The target is the putative mRNA interferase YoeB from Bacteroidota.

Target sequence: MTFYKIAFTDEARNDVILSKKSNKQVYKKLVALFLELEEHPRTGTGKPKQLKTGKYAGMYSRRITDGHRLVYSINDNTCIVLVLSARDHYGDK

Starting minibinder sequence: MKFSKLQLRRIEEAKQTAKELEKQGYEVVIEIAPNNEPPANKDVPPPKTNKPRVGITLFFPFQ

Co-folded model of the target and the binder:
């Protein structure tokens, strides 16, 4: 079993903290998703997929709730999942 | 605070990962998230350099 370390940019960390204060449903789903990322960062809850275009091309996304997504990168050489964003993406597209 | 043997191993692995990231040009902090909750913002110091900063967070389910 490969175990990944979860790292956060300052932006992503602030996204998580804001959800704890203002959206308990999103926060609880995020915590569960982070545990999945430690064990299986490419599969599981939230329909994980690799993004093909845009500023996050090559990175992965998972749905948190309707309108919120988790964006992260995976480095298999270091076994690090770097969380870049955990925010509302409604109107993003 | 008492950590299990597995938790101590994960802390040591995170320290080694931080050294690797520092060699790649990152400023790194390590944070422990007891009960799987991220630590409070005020426990994280401001960045000390112009390097990009990342925080490695260890999610521990129990304390």
């Amino acid at each position: 079993m490969t175990f990944y370390k979860i790292a956060f940019t300052d932006e992503a960390r602030n996204d998580v903290i804001l959800s704890k204060k203002s959206n308990k449903q999103v926060y609880k789903k995020l915590v569960a998703l982070f545990l999945e990322l430690e064990e299986h960062p490419r599969t599981g809850t939230g329909k994980p997929k690799q993004l093909k275009t845009g500023k996050y091309a090559g990175m992965y996304s998972r749905r948190i709730t309707d309108g919120h997504r988790l964006v992260y990168s995976i480095n298999d050489n270091t076994c690090i999942v770097l969380v870049l964003s955990a925010r509302d993406h409604y109107g993003d597209k | 605070m008492k950590f299990s043997k597995l938790q101590l191993r994960r802390i040591e692995e995170a320290k080694q990962t931080a050294k690797e990231l520092e060699k790649q040009g990152y400023e790194v902090v390590i944070e422990i998230a007891p009960n799987n909750e991220p630590p409070a913002n005020k426990d994280v110091p401001p960045p000390k350099t112009n390097k990009p900063r990342v925080g490695i967070t260890l999610f521990f389910p129990f304390q």

Every structure and effect on binding described here is computed by a prediction model, so each is a plausible estimate rather than a measurement.

What does T17W do in the binder's first helix?

Prediction: The mutation is expected to reduce affinity. Binder T17 rests against target K5 and I80, and with tryptophan there the model cannot place the binder reliably. The large ring may not fit a space that accommodates threonine. The starting design remains the current lead.

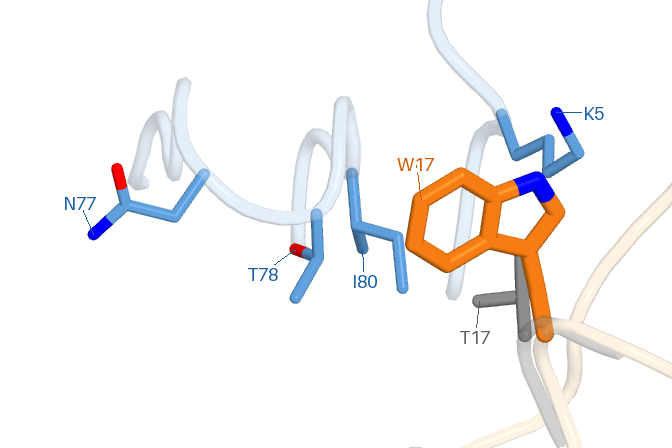
T17W beside target K5, N77, T78 and I80, with the old side chain in gray, the new one in orange and target residues in blue. Throughout, dashed lines are the polar contacts of just the one model drawn; the description keeps to bonds found in a majority of the models.

How does the candidate R10P/E31K/T57I fare?

Prediction: It is less likely to bind, by the model. In the lead, binder R10 and E31 form salt bridges with target E38 and R13, while T57, in the second strand, pairs its backbone with target I6 and touches F8. The candidate has no dependable bound arrangement. Proline could disturb the helix and lysine could repel target R13, but their effects are not separated.

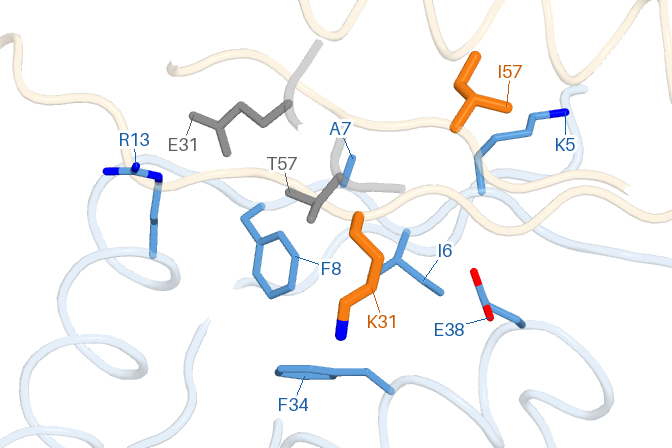
T57I and E31K, laid onto the earlier design's pose, near target I6, F8 and R13.

What follows from P38A/N41D in the binder's loop?

Prediction: Expected affinity is about the same. Binder P38 touches target V16 and Y27; alanine gives up V16 but keeps Y27 and adds a backbone hydrogen bond to it. Binder D41 retains asparagine's contact with target I17 and gains a salt bridge to K21, while binder P39 now meets target R13. Gains and losses may cancel, and neither mutation is kept.

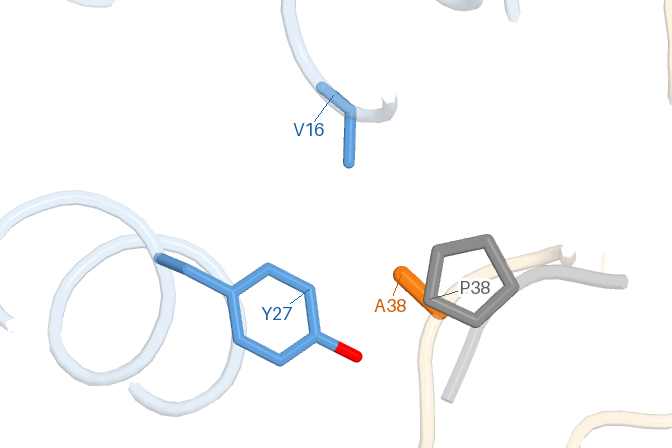
P38A with target V16 and Y27.

What about E31R/I56Y, in the binder's first and second strands?

Prediction: Weaker binding is predicted. The lead pairs binder E31 with target R13 and sets binder I56 against target K5, whereas the candidate's placement is uncertain. Putting arginine opposite arginine is a plausible cost, though the bulkier tyrosine could also contribute.

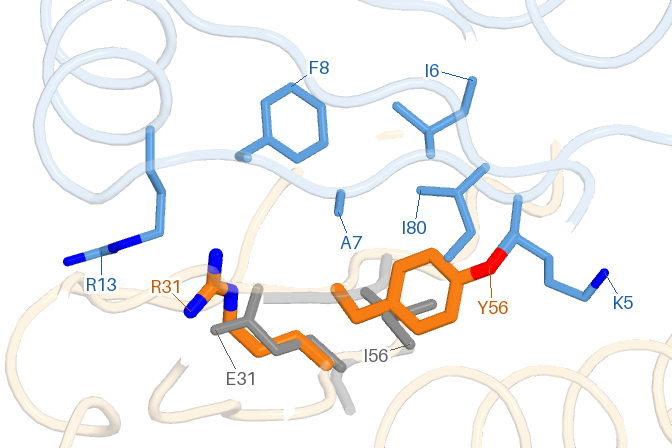
I56Y and E31R among target residues including K5, R13 and I80.

How does Q24R/N36K/A40L compare with the current lead?

Prediction: These mutations are expected to reduce affinity. Of the original binder residues, only N36 in the loop has a steady partner, target L35; Q24 in the helix and A40 in the loop have none. No convincing complex emerges. A charged lysine may sit poorly beside that leucine, but the contacts do not settle the cause.

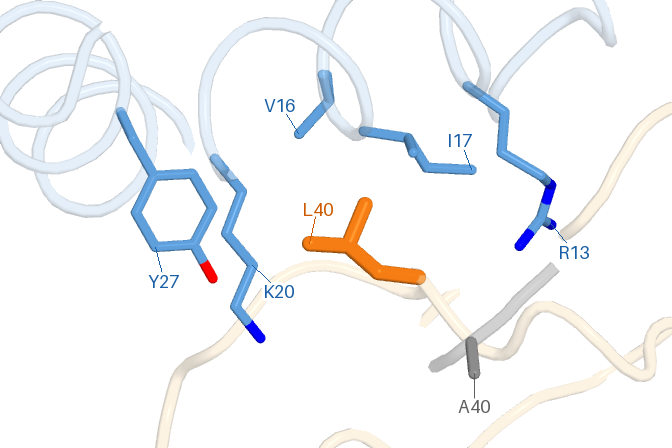
A40L near target R13, V16, I17, K20 and Y27.

What happens with N41H/R53E?

Prediction: By the model, binding becomes less likely. Binder N41 originally lies against target I17, and R53, in the second strand, forms a salt bridge with target D10. The candidate finds no reliable position on the target. Glutamate would face another negative charge, which suggests repulsion, although histidine's share is unknown.

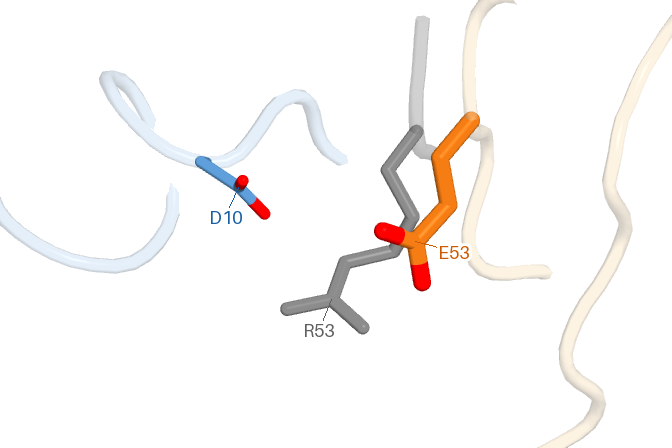
R53E with target D10.

Where does T17W/E20R/R53Y leave the design?

Prediction: Modelled binding is far weaker. In the lead, binder T17 meets target K5 and I80, binder E20 just grazes target T78, and binder R53 pairs with target D10. The new contacts cannot be read with confidence. T17W is already unfavorable alone, and removing the positive charge opposite D10 may compound the damage.

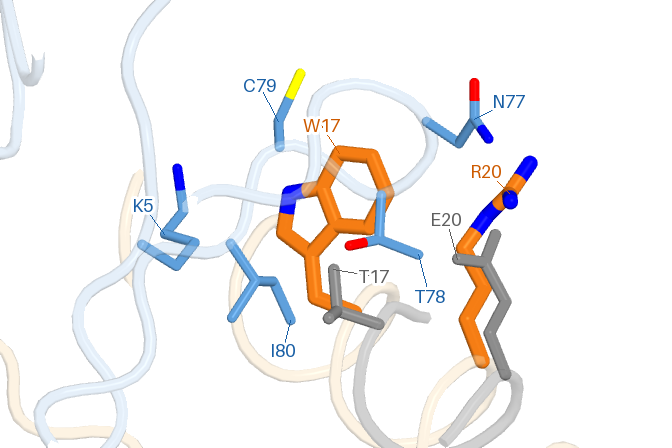
T17W and E20R beside target K5, T78 and I80.

What does the single loop mutation N41L do?

Prediction: It leaves predicted binding essentially unchanged. Asparagine touches target I17, while leucine leans on target R13 instead, and binder P38 loses its contact with target Y27. This looks like an exchange of similarly useful contacts, and the lead keeps N41.

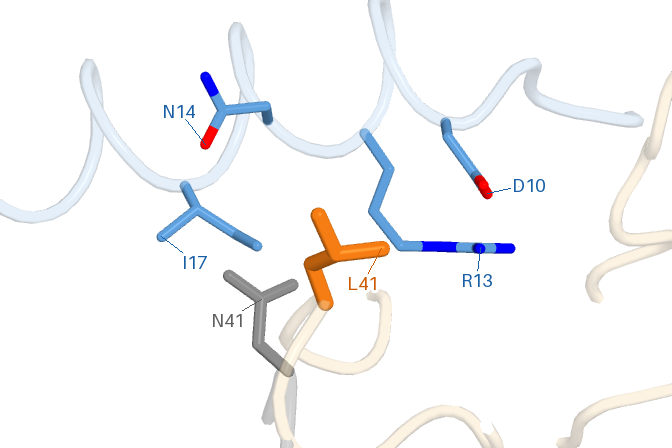
N41L with target D10, R13, N14 and I17.

How does the model respond to N36L/R53Y/F59L?

Prediction: This candidate is much less likely to bind, by the model. The mutations replace binder N36 beside target L35, binder R53 opposite target D10, and binder F59, a second-strand residue lying on target I6, F8, F34 and L35. No trustworthy arrangement results. Losing the salt bridge is one possible cause, but the two leucines cannot be judged separately here.

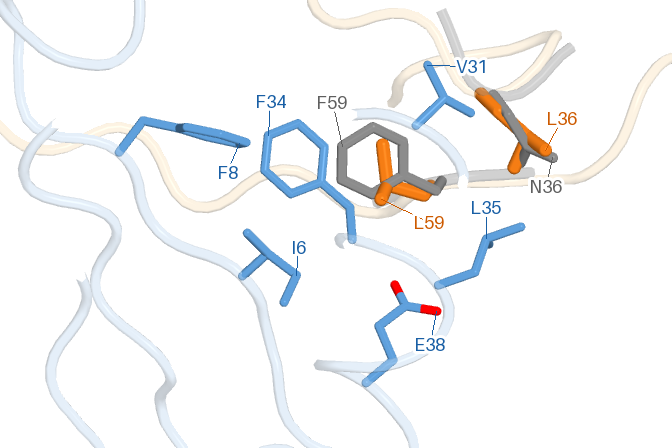
F59L and N36L near target I6, F8, V31, F34 and L35.

What is the effect of R10L/E20Q/R53V?

Prediction: A large reduction in affinity is expected. Binder R10 and R53 offer positive charges to target E38 and D10, while binder E20 only brushes target T78. The model cannot settle on a complex for the candidate. Neither leucine nor valine can form a salt bridge, so the loss of both charge pairs is a reasonable explanation.

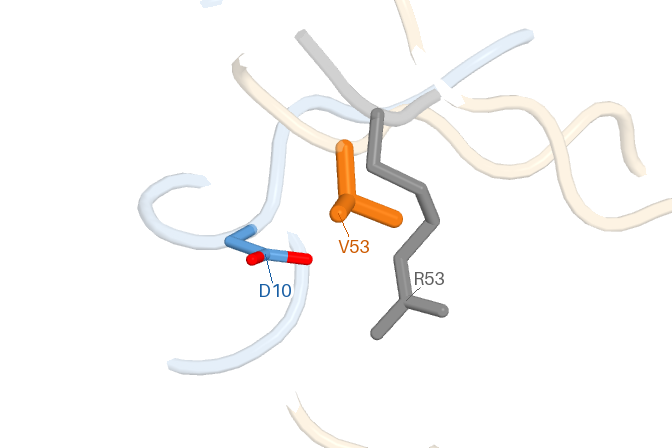
R53V with target D10.

What does P38F do in the binder's loop?

Prediction: It is expected to enhance affinity greatly. Proline reaches only target V16 and Y27. Phenylalanine spreads across target F8, R13, V16, I17 and Y27, and its backbone hydrogen-bonds to K20 and Y27, although binder F59 loses touch with target I6. The ring probably covers a largely nonpolar patch that proline leaves exposed. Since the earlier candidate with alanine here is neutral, removing proline seems insufficient by itself. This candidate becomes the current lead.

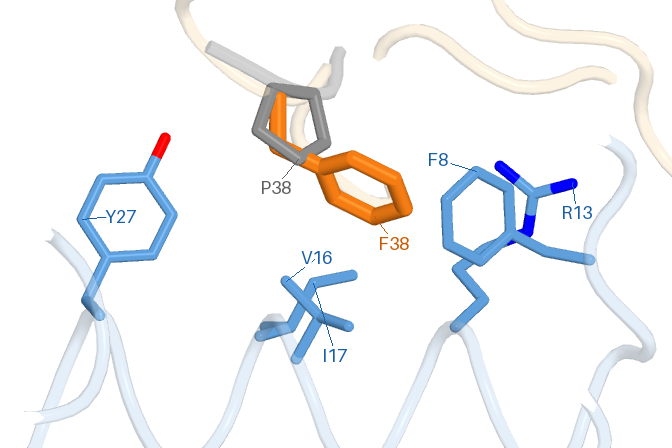
P38F with target F8, R13, V16, I17 and Y27.

How does V44E fare on this lead?

Prediction: Computed binding is weaker. Binder V44, in the loop, rests against target R13, and glutamate replaces that contact with a salt bridge. Charged groups give up favorable interactions with water when they pair, so the bridge may be worth less than valine's nonpolar contact. V44 stays.

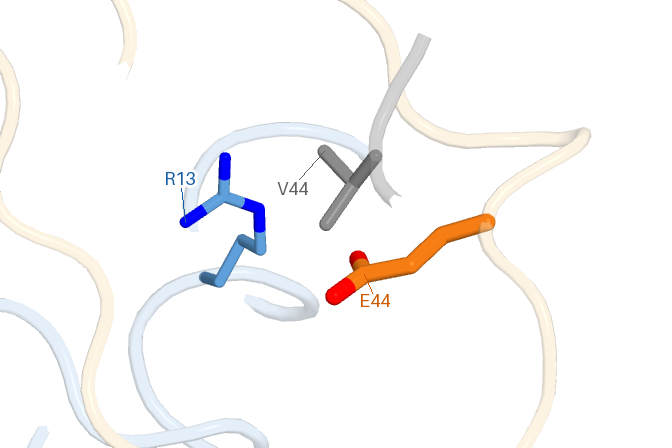
V44E with target R13.

What comes of R10Y/E31D/E37K?

Prediction: The model makes binding far less likely. Binder Y10 keeps arginine's contact with target F3, touches K5 and E38, and hydrogen-bonds to E38 and the Y4 backbone, but the salt bridge is gone. Binder D31 loses a faint contact with target R13. Binder K37 merely skims target Y27, where glutamate has a hydrogen bond to it and a salt bridge to K20.

Elsewhere, target K5 exchanges binder T17 for A14 and a salt bridge with E13, and the backbone of binder F59 bonds to target E38. These additions apparently fail to offset the lost charge pairs, though no single mutation can be blamed.

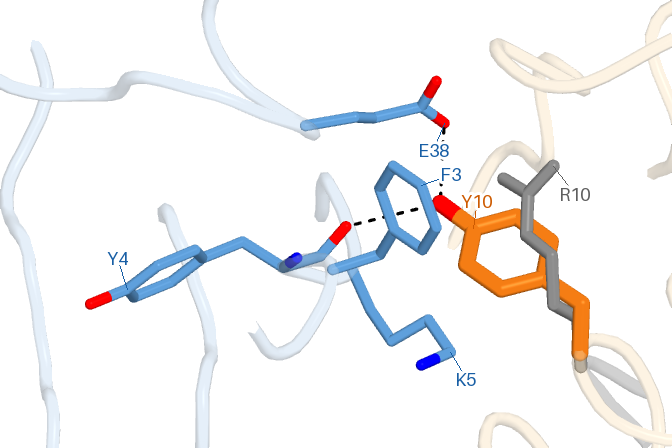
R10Y with target F3, Y4, K5 and E38.

What about L21V/G55I, in the binder's first helix and second strand?

Prediction: Stronger binding is predicted. Binder I55 preserves glycine's backbone hydrogen bond with target F8 and adds a side chain that lies against target D10 and R13. The shorter V21 nearly lets go of target I80, while binder F59 regains target I6. The added packing along the strand is a plausible source of the gain, but neither mutation is tested alone. Both enter the current lead.

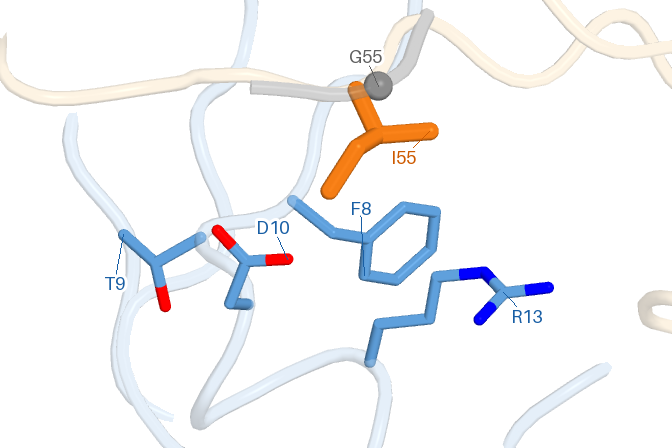
G55I with target F8, T9, D10 and R13.

How does T17E affect the design?

Prediction: This mutation is expected to reduce affinity. Glutamate stays against target K5 but trades I80 for T78, and binder A14 also comes to touch K5. No salt bridge appears despite the nearby lysine. Together with the tryptophan result, this suggests that a small, uncharged residue suits this helix position.

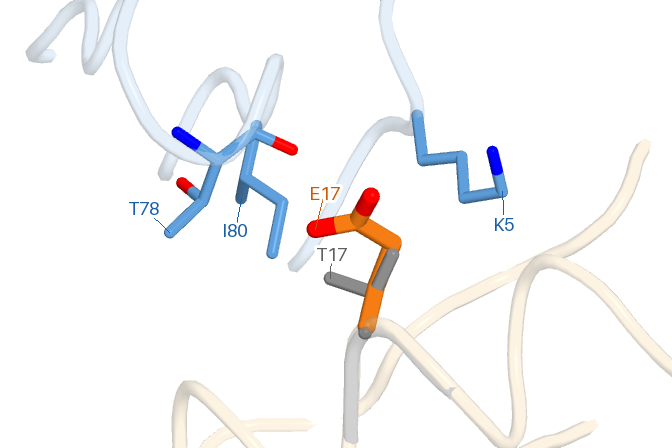
T17E with target K5, T78 and I80.

What does A40E do in the binder's loop?

Prediction: The candidate is about as likely to bind as the lead, by the model. Alanine has only a glancing contact with target R13, whereas glutamate forms a salt bridge with target K20. That lysine already has a partner in binder E37, which may limit the value of another. The lead is unchanged.

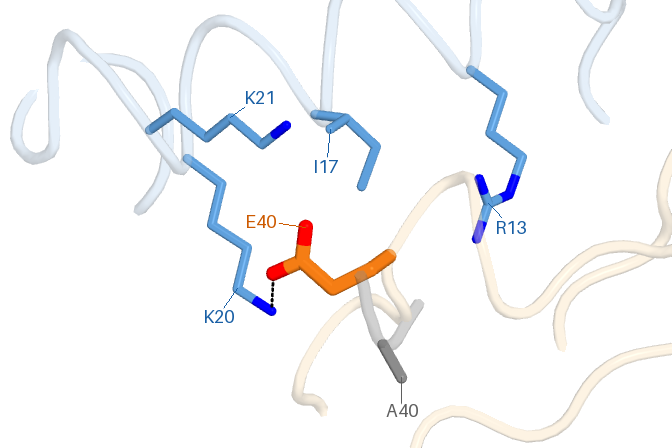
A40E with target R13, I17, K20 and K21.

And what happens with the combination N36L/A40E/F59L?

Prediction: Together they are expected to enhance affinity. Binder L36 keeps asparagine's contact with target L35, extends to V31 and makes a backbone hydrogen bond to Y27. Binder E40 again pairs with target K20. The smaller L59 retains target F34 and L35 but releases I6 and F8. Meanwhile, binder I56 picks up target K5, and binder F38 loses target R13.

Because A40E alone is neutral, the leucines may be fitting this nonpolar surface as a pair. Their earlier poor showing comes alongside R53Y and on a different lead. All three mutations are carried forward.

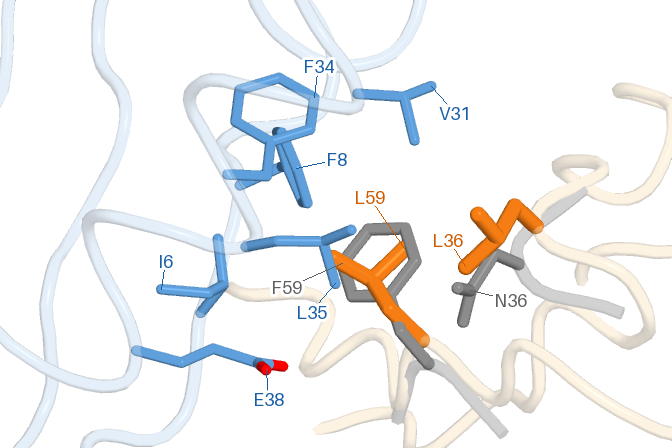
F59L and N36L beside target I6, F8, V31, F34 and L35.

What if L59F restores the binder's original phenylalanine?

Prediction: Modelled binding becomes far weaker. Leucine touches target F34 and L35; phenylalanine keeps F34 and reaches I6 and F8 but leaves L35. Binder F38 gains target R13 and I17, yet binder L36 loses both its contact with target V31 and its backbone bond to Y27. The larger ring seems to interfere with the seating of L36, so the preference for leucine may depend on that residue. L59 stays.

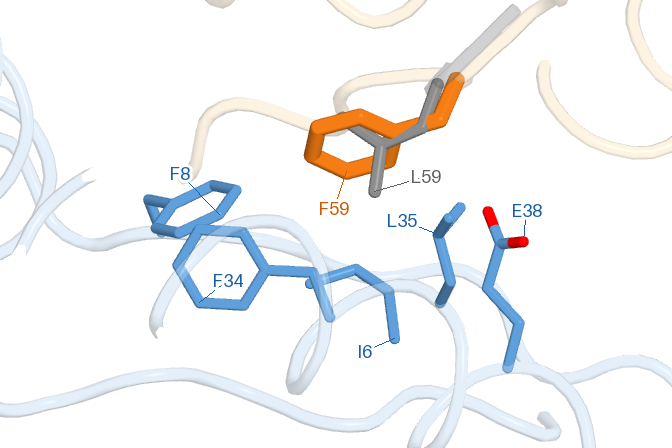
L59F with target I6, F8, F34, L35 and E38.

How does F38Q/R53K/T57V fare?

Prediction: A steep drop in affinity is expected. In the lead, binder F38 nestles against target F8, V16, Y27 and F34, with backbone bonds to K20 and Y27. Binder R53 pairs with target D10, and binder T57 bonds to the backbone of target I6 and touches F8. The candidate cannot be placed with any certainty. Swapping the aromatic ring for polar glutamine is a likely cost, although the two more conservative mutations may matter too.

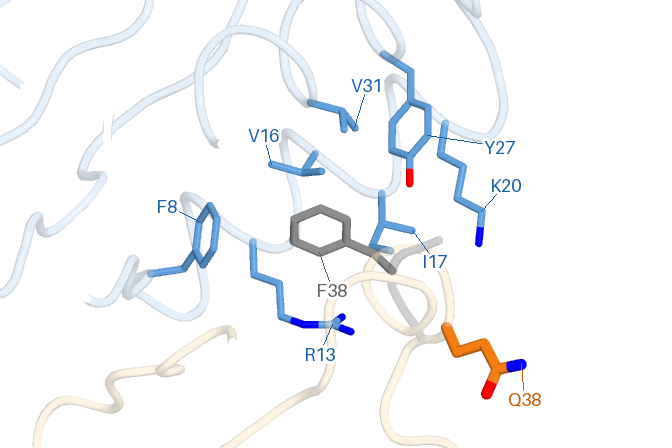
F38Q, laid onto the earlier design's pose, near target F8, V16, K20 and Y27.

The best design overall carries L21V/N36L/P38F/A40E/G55I/F59L. Its predicted binding is far stronger than that of the starting design, and its interface is modelled with confidence.

Final sequence: MKFSKLQLRRIEEAKQTAKEVEKQGYEVVIEIAPNLEFPENKDVPPPKTNKPRVIITLLFPFQ

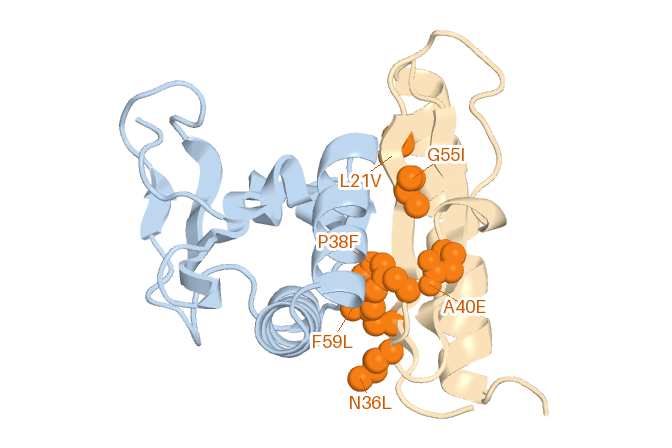
The whole final complex, with the target in pale blue, the binder in pale orange and side chains that differ from the start as orange spheres.

Against this target, the predictions favor a binder that covers the nonpolar surface formed by target F8, V16, Y27, V31, F34 and L35. Phenylalanine at binder position 38 has the clearest support, with leucines at 36 and 59 completing the cover. Alongside them, the binder's second strand pairs its backbone at 55 and 57 with target F8 and I6. The favored design has isoleucine and threonine at those positions, though the isoleucine's benefit is seen only together with L21V.

Around this core, the predictions favor complementary charges: binder R10 and R53 opposite target E38 and D10, and binder E31 and E37 opposite target R13 and K20. Every candidate that alters one of these is predicted to bind more weakly, although each also carries other mutations. A small, uncharged threonine suits binder position 17, and nonpolar valine suits 44.

The changes to avoid, by the model, are removing or reversing those charges, placing a bulky or acidic residue at binder position 17, and restoring phenylalanine at 59 once 36 is leucine. An extra salt bridge is no guarantee: those from binder positions 40 and 41 bring no clear predicted gain, and the one from 44 comes with weaker predicted binding.